How can a binder satisfy an exposed strand, whose backbone needs hydrogen-bond partners, while covering a neighbouring helix that mixes greasy and charged side chains? This site on the omega subunit of DNA-directed RNA polymerase from Campylobacter jejuni subsp. doylei offers both surfaces to a 90-residue minibinder.

Target: MDKRIEEVAAKALEKMGNDRYRLSLVVAKRAEQLANGATPLVDFDKNKNKLADIALYEIAENKITLEGLVETNR

Starting binder: DNLDSRYKYVIYIFRRADGSLYSIYIELISPKGRKHVLFVYPREDGETYTVRDENGKAIIVSDLDLERKISEKDLSLILEEAIKAGFDLN

Modelled complex:
């Protein structure tokens, strides 16, 4: 049982203001960055860990956050 | 002729805890309706940015000011430099 990942996810959700939709969006975009070659901000190996889990750790450890979303041509 | 006025952008701004810019994720819709993604990262020199496409092609762009706000001028320059470098953003 990996209660650590559940605790990390809860902490990451807290960092996102308990907004599950915002959390899932940030995790997805960060995972795309990691897949595109970005270096993890936590000491985790990309070929030994799920990219989404790495992103959750990054958010929970306060390594990154999403400031906002800007749309042009409004 | 303003090339970037015919593109639509959705911009995600990622920051570190101290408020400094970590990265910018840009979704863009071309005039032909095709979706593209650009990944933008500040470089360690504090003056230039790496811009990468979905295939891993990358360029270095200068003369941007992205730390505080992303202006239309910044978006135009990113798009122009990417197209010049052969990024397929049609």
């Amino acid at each position: 049982m990996d209660k650590r990942i559940e605790e990390v996810a809860a902490k990451a959700l807290e960092k996102m203001g308990n907004d599950r939709y915002r959390l899932s969006l940030v995790v997805a975009k960060r995972a795309e960055q990691l897949a595109n070659g970005a270096t993890p901000l936590v000491d985790f190996d990309k070929n030994k860990n799920k990219l989404a889990d790495i992103a959750l750790y990054e958010i929970a450890e306060n390594k990154i956050t999403l400031e906002g979303l800007v749309e042009t041509n409004r | 002729d303003n090339l970037d006025s015919r593109y639509k952008y959705v911009i995600y701004i990622f920051r570190r805890a101290d408020g400094s810019l970590y990265s910018i994720y840009i979704e863009l819709i071309s005039p032909k309706g095709r979706k593209h993604v650009l990944f933008v990262y500040p470089r360690e020199d504090g003056e230039t940015y790496t811009v990468r496409d979905e295939n891993g092609k990358a360029i270095i762009v200068s003369d941007l000011d992205l730390e505080r706000k992303i202006s239309e001028k910044d978006l135009s320059l990113i798009l122009e430099e990417a197209i010049k470098a052969g990024f397929d953003l049609n």

All structures and changes in binding here are computed, not measured. Each variant mutates the incumbent, the best binder so far, and is compared with it.

Problem 1. What does Y41->F do in the binder's third strand?

Solution. It is predicted to diminish binding sharply and is dropped. The tyrosine only grazes target Q33 and A38, and the variant cannot be placed reliably, so contacts do not explain the cost of losing the hydroxyl.

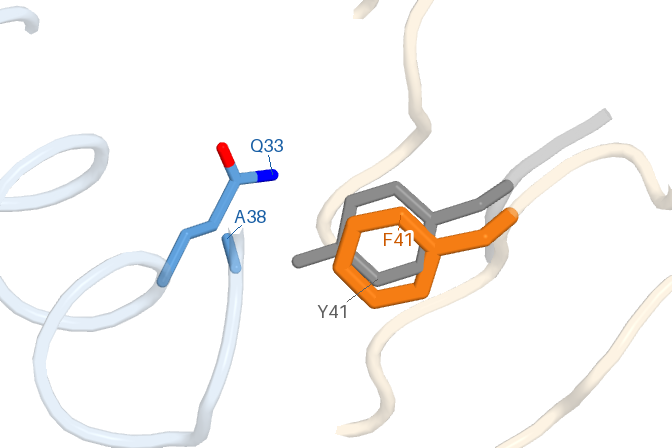
Y41->F beside target Q33 and A38, with the old side chain gray, the new one orange and target residues blue. Throughout, dashed lines are the polar contacts of just the one model drawn; the text goes by what most predictions agree on, which may be fewer bonds.

Problem 2. How does Y12->M/R52->Q, in the first and fourth strands, fare?

Solution. It comes out far behind in the prediction, with no dependable bound structure. In the incumbent, Y12 rests against target L25, K29, L66 and L69, while R52 hydrogen-bonds to target N36. Flexible methionine may replace the ring poorly, but neither mutation is isolated.

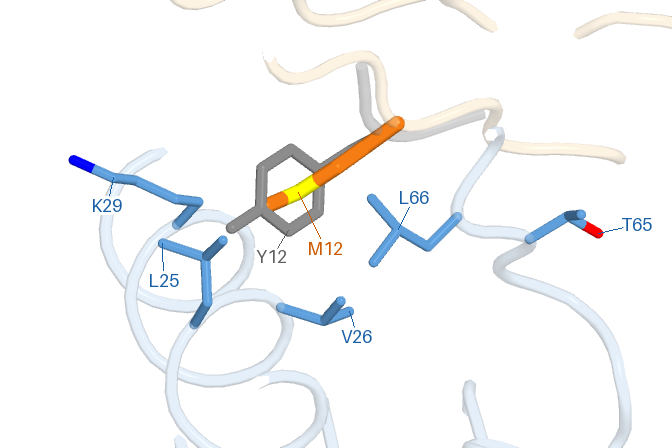
Y12->M near target L25, V26, K29 and L66, with the old binder overlaid on the new pose.

Problem 3. What if Y41->F is paired with a second-strand mutation, as Y22->E/Y41->F?

Solution. The pair is predicted to boost binding and becomes the incumbent. E22 turns a hydrogen bond with target R30 into a salt bridge and still touches target L41 and I64. F41 settles against target N36, G37 and A38, although several binder hydrogen bonds to N36 disappear. Comparison with the first variant shows that glutamate helps when F41 is present, without showing that F41 itself helps.

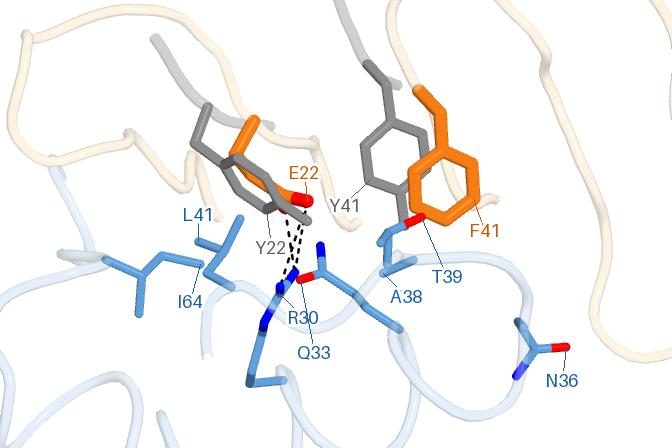
Y22->E/Y41->F with target R30, N36, A38, L41 and I64.

Problem 4. What follows from I11->V/I24->L/E54->R, spanning two strands and a loop?

Solution. This variant is predicted to bind more tightly and is carried forward. V11 keeps the backbone hydrogen bond to target V70 but loses side-chain packing, and position 24 still only brushes target Q33. E54 hardly met the target, whereas R54 forms a salt bridge with target E32, a plausible but unisolated source of the gain.

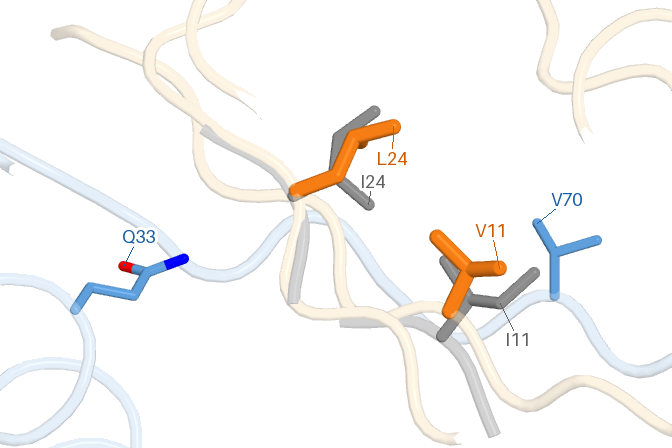
I11->V/I24->L with target Q33 and V70.

Problem 5. How does V11->I/Y12->P/L24->I, in the first two strands, compare?

Solution. It is predicted to be severely damaging. Two mutations restore earlier residues, so suspicion falls on proline, which lacks an amide hydrogen and fits strands poorly. P12 loses the tyrosine's contacts with target L25 and L66, and binder Y9 loses its backbone pairing with target T72.

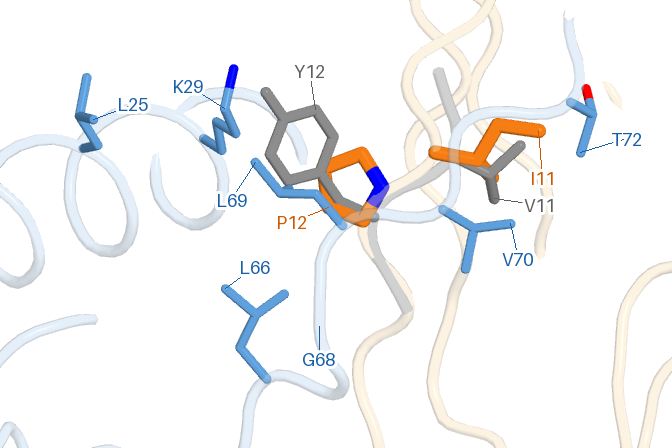
V11->I/Y12->P with target L25, K29, L66, L69 and V70.

Problem 6. What does E27->Q/F39->E do in the second and third strands?

Solution. Predicted binding is far weaker, and no trustworthy pose emerges. The incumbent's E27 pairs with target K29, and its F39 covers target E32, Q33 and N36. Neutralizing the first and putting a negative charge near E32 could both hurt.

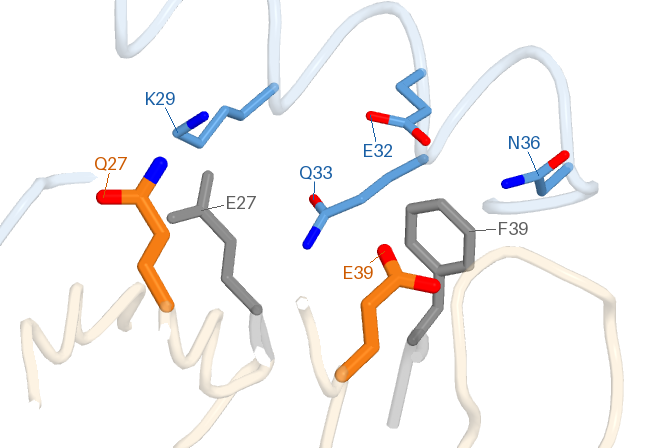
E27->Q/F39->E with target K29, E32, Q33 and N36.

Problem 7. What about K8->E/I13->M in the first strand?

Solution. It comes out behind in the prediction. Position 8 shifts from skimming target T72 to touching target R74, while binder E72 loses its salt bridge to that arginine. M13 retains backbone bonds to target E67 and G68 but gives up isoleucine's packing against E67. Either loss may matter.

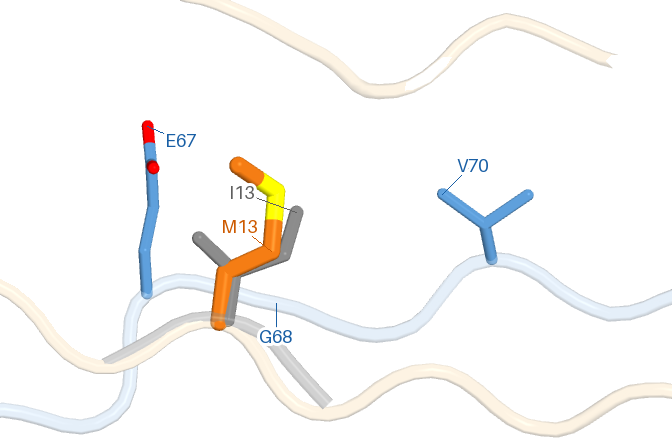
I13->M with target E67, G68 and V70.

Problem 8. Does D4->I, in the N-terminal loop, matter?

Solution. It is predicted to be slightly helpful and joins the incumbent. Aspartate had no lasting target contact, and isoleucine merely grazes target R74. The benefit may be indirect, as binder K8 and Y9 gain packing along target V70 to T72.

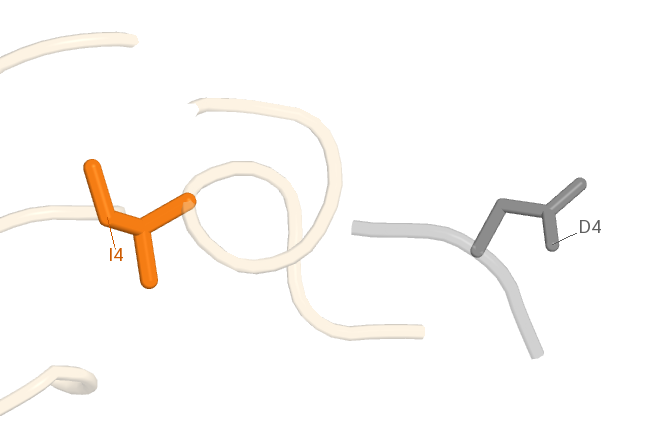
D4->I with the old binder overlaid on the new pose and no target residue near enough to draw.

Problem 9. What does Y7->F do in the same loop?

Solution. It is predicted to be harmless, but brings no gain and is not kept. A glancing contact with target R74 becomes a backbone hydrogen bond, while binder E72 loses its salt bridge there, perhaps an even trade.

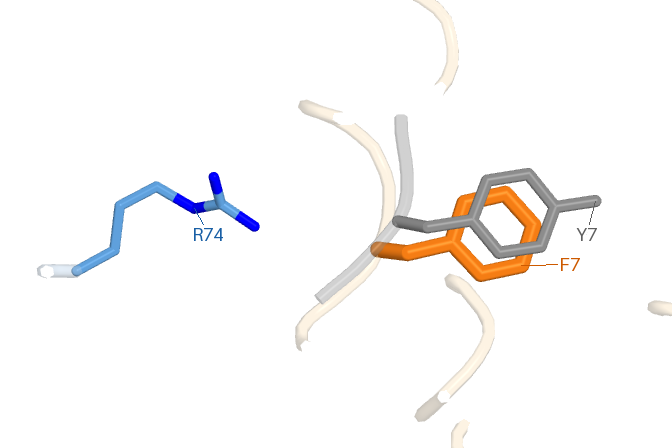
Y7->F beside target R74.

Problem 10. How does Y25->H, in the second strand, fare?

Solution. The mutation is predicted to be harmful. Histidine still lies against target K29 and E32 but loses the hydrogen bond to E32, probably because it lacks tyrosine's reach. Binder F41 also loses contact with target N36 and G37.

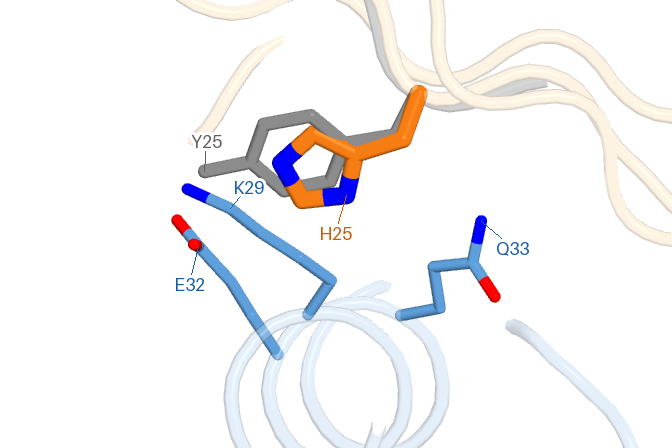
Y25->H with target K29, E32 and Q33.

Problem 11. What is the effect of the loop mutation R54->H?

Solution. Predicted binding is about unchanged, and arginine stays. A hydrogen bond replaces the salt bridge to target E32, suggesting that a polar partner can serve without a full positive charge.

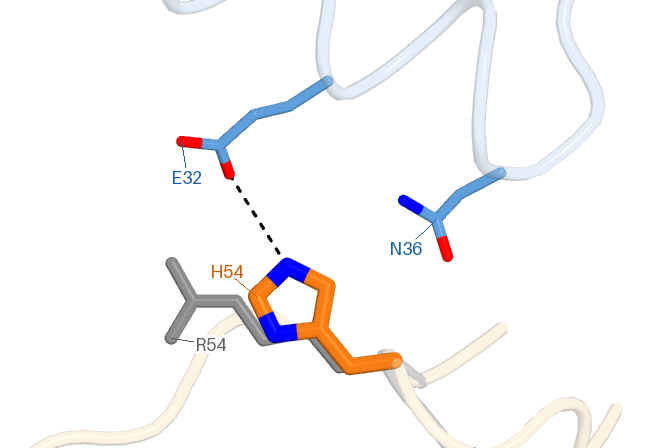
R54->H with target E32 and N36.

Problem 12. And D53->Q, in the fourth strand?

Solution. It comes out level in the prediction and is set aside. Both residues only skim target N36, so the charge here seems to matter little.

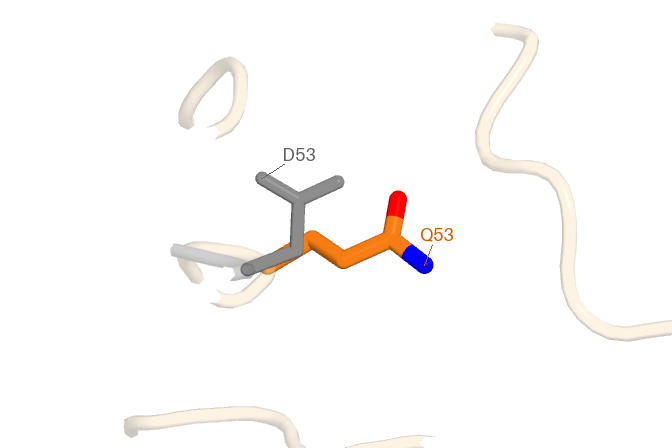
D53->Q, with no target residue close enough to show.

Problem 13. What happens with S23->W/Y25->W/D53->Q, in the second and fourth strands?

Solution. The variant is predicted to bind much more weakly. Both tryptophans touch the target helix, but the hydrogen bonds from S23 to target Q33 and from Y25 to target E32 vanish, as does binder Y9's pairing with target T72. Q53 leaves the target, but was neutral alone, so one or both bulky rings are probably responsible.

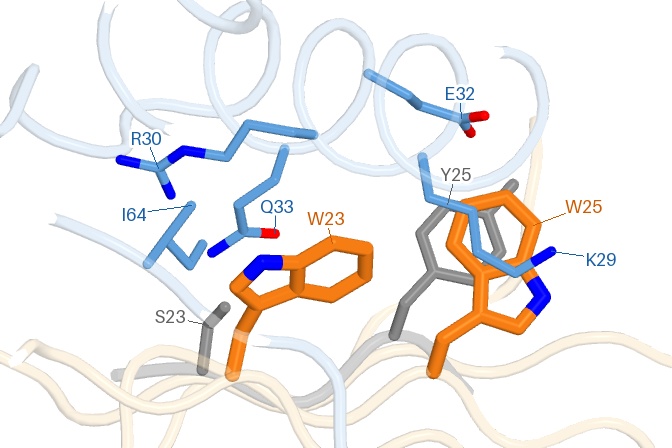
S23->W/Y25->W with target K29, R30, E32 and Q33.

Problem 14. How does S5->Y/E22->T/E72->D, across loop, strand and helix, compare?

Solution. It is predicted to be tolerated, without displacing the incumbent. Y5 trades a backbone hydrogen bond to target R74 for packing, and D72 preserves the salt bridge to R74. T22 keeps target I64 but loses target R30 and L41, so the R30 salt bridge appears dispensable in this combination.

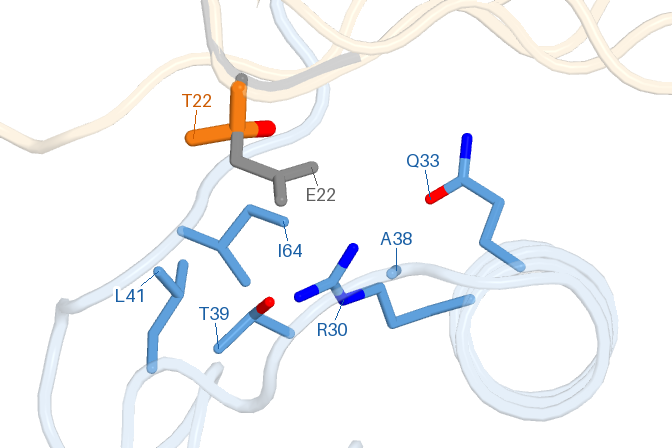
E22->T with target R30, L41 and I64.

Problem 15. What does S5->K do alone?

Solution. The prediction hardly moves, and serine remains. Lysine loses the backbone bond to target R74 and finds no stable partner, suggesting that this loop contact contributes little.

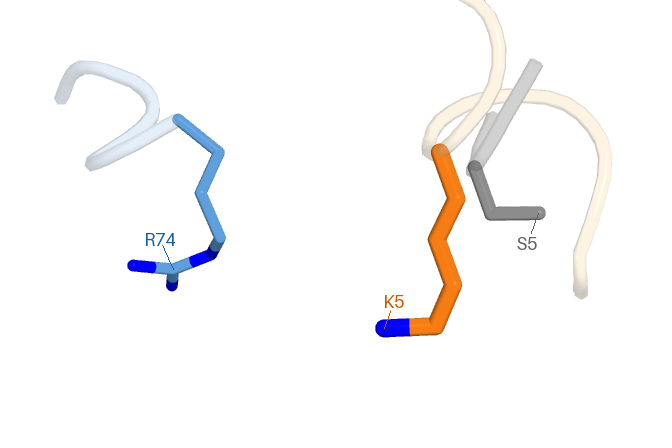
S5->K near target R74.

Problem 16. What does R52->T do in the fourth strand?

Solution. It is predicted to be advantageous and is adopted. Threonine keeps the hydrogen bond to the backbone of target N36 while shedding arginine's packing there. Contacts alone do not explain the gain, though a short, beta-branched residue may suit the strand better.

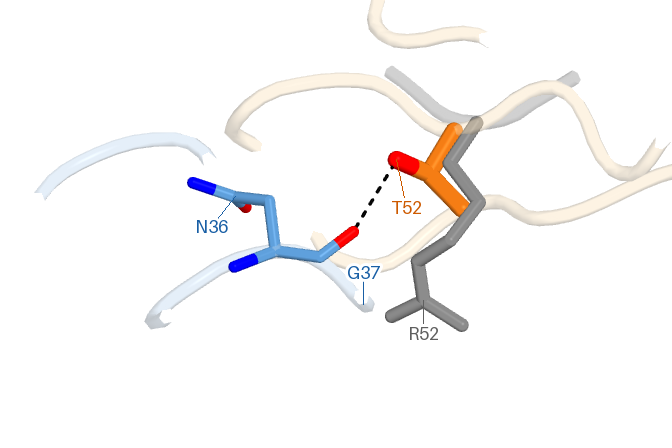
R52->T with target N36 and G37.

The best design overall carries D4->I/I11->V/Y22->E/I24->L/Y41->F/R52->T/E54->R. It comes out far ahead of the start in the prediction, with a confidently modelled interface.

Final binder: DNLISRYKYVVYIFRRADGSLESLYIELISPKGRKHVLFVFPREDGETYTVTDRNGKAIIVSDLDLERKISEKDLSLILEEAIKAGFDLN

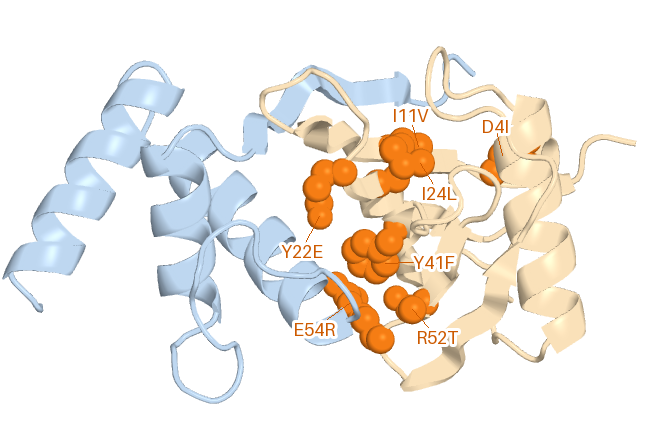
The final complex, with the target pale blue, the binder pale orange and side chains that differ from the start as orange spheres.

The predictions favor a binder whose first strand pairs, through the backbones of residues 9, 11, 13 and 15, with target T65 to T72, while aromatic Y12 and F14 cover the hydrophobic surface between the target's strand and helix. Along that helix they favor tyrosine at binder 25, reaching target E32, and retain small, polar S23 by target Q33 and rings at binder 39 and 41 near target N36.

The favored design also matches charges, with acids at binder 22 and 27 facing target R30 and K29, and arginine at 54 facing target E32, where histidine does about as well. Threonine is preferred to arginine at binder 52, while positions 5, 7 and 53 look permissive. Variants with combined mutations caution against proline or methionine at 12, tryptophans at 23 and 25, and an acid at 39.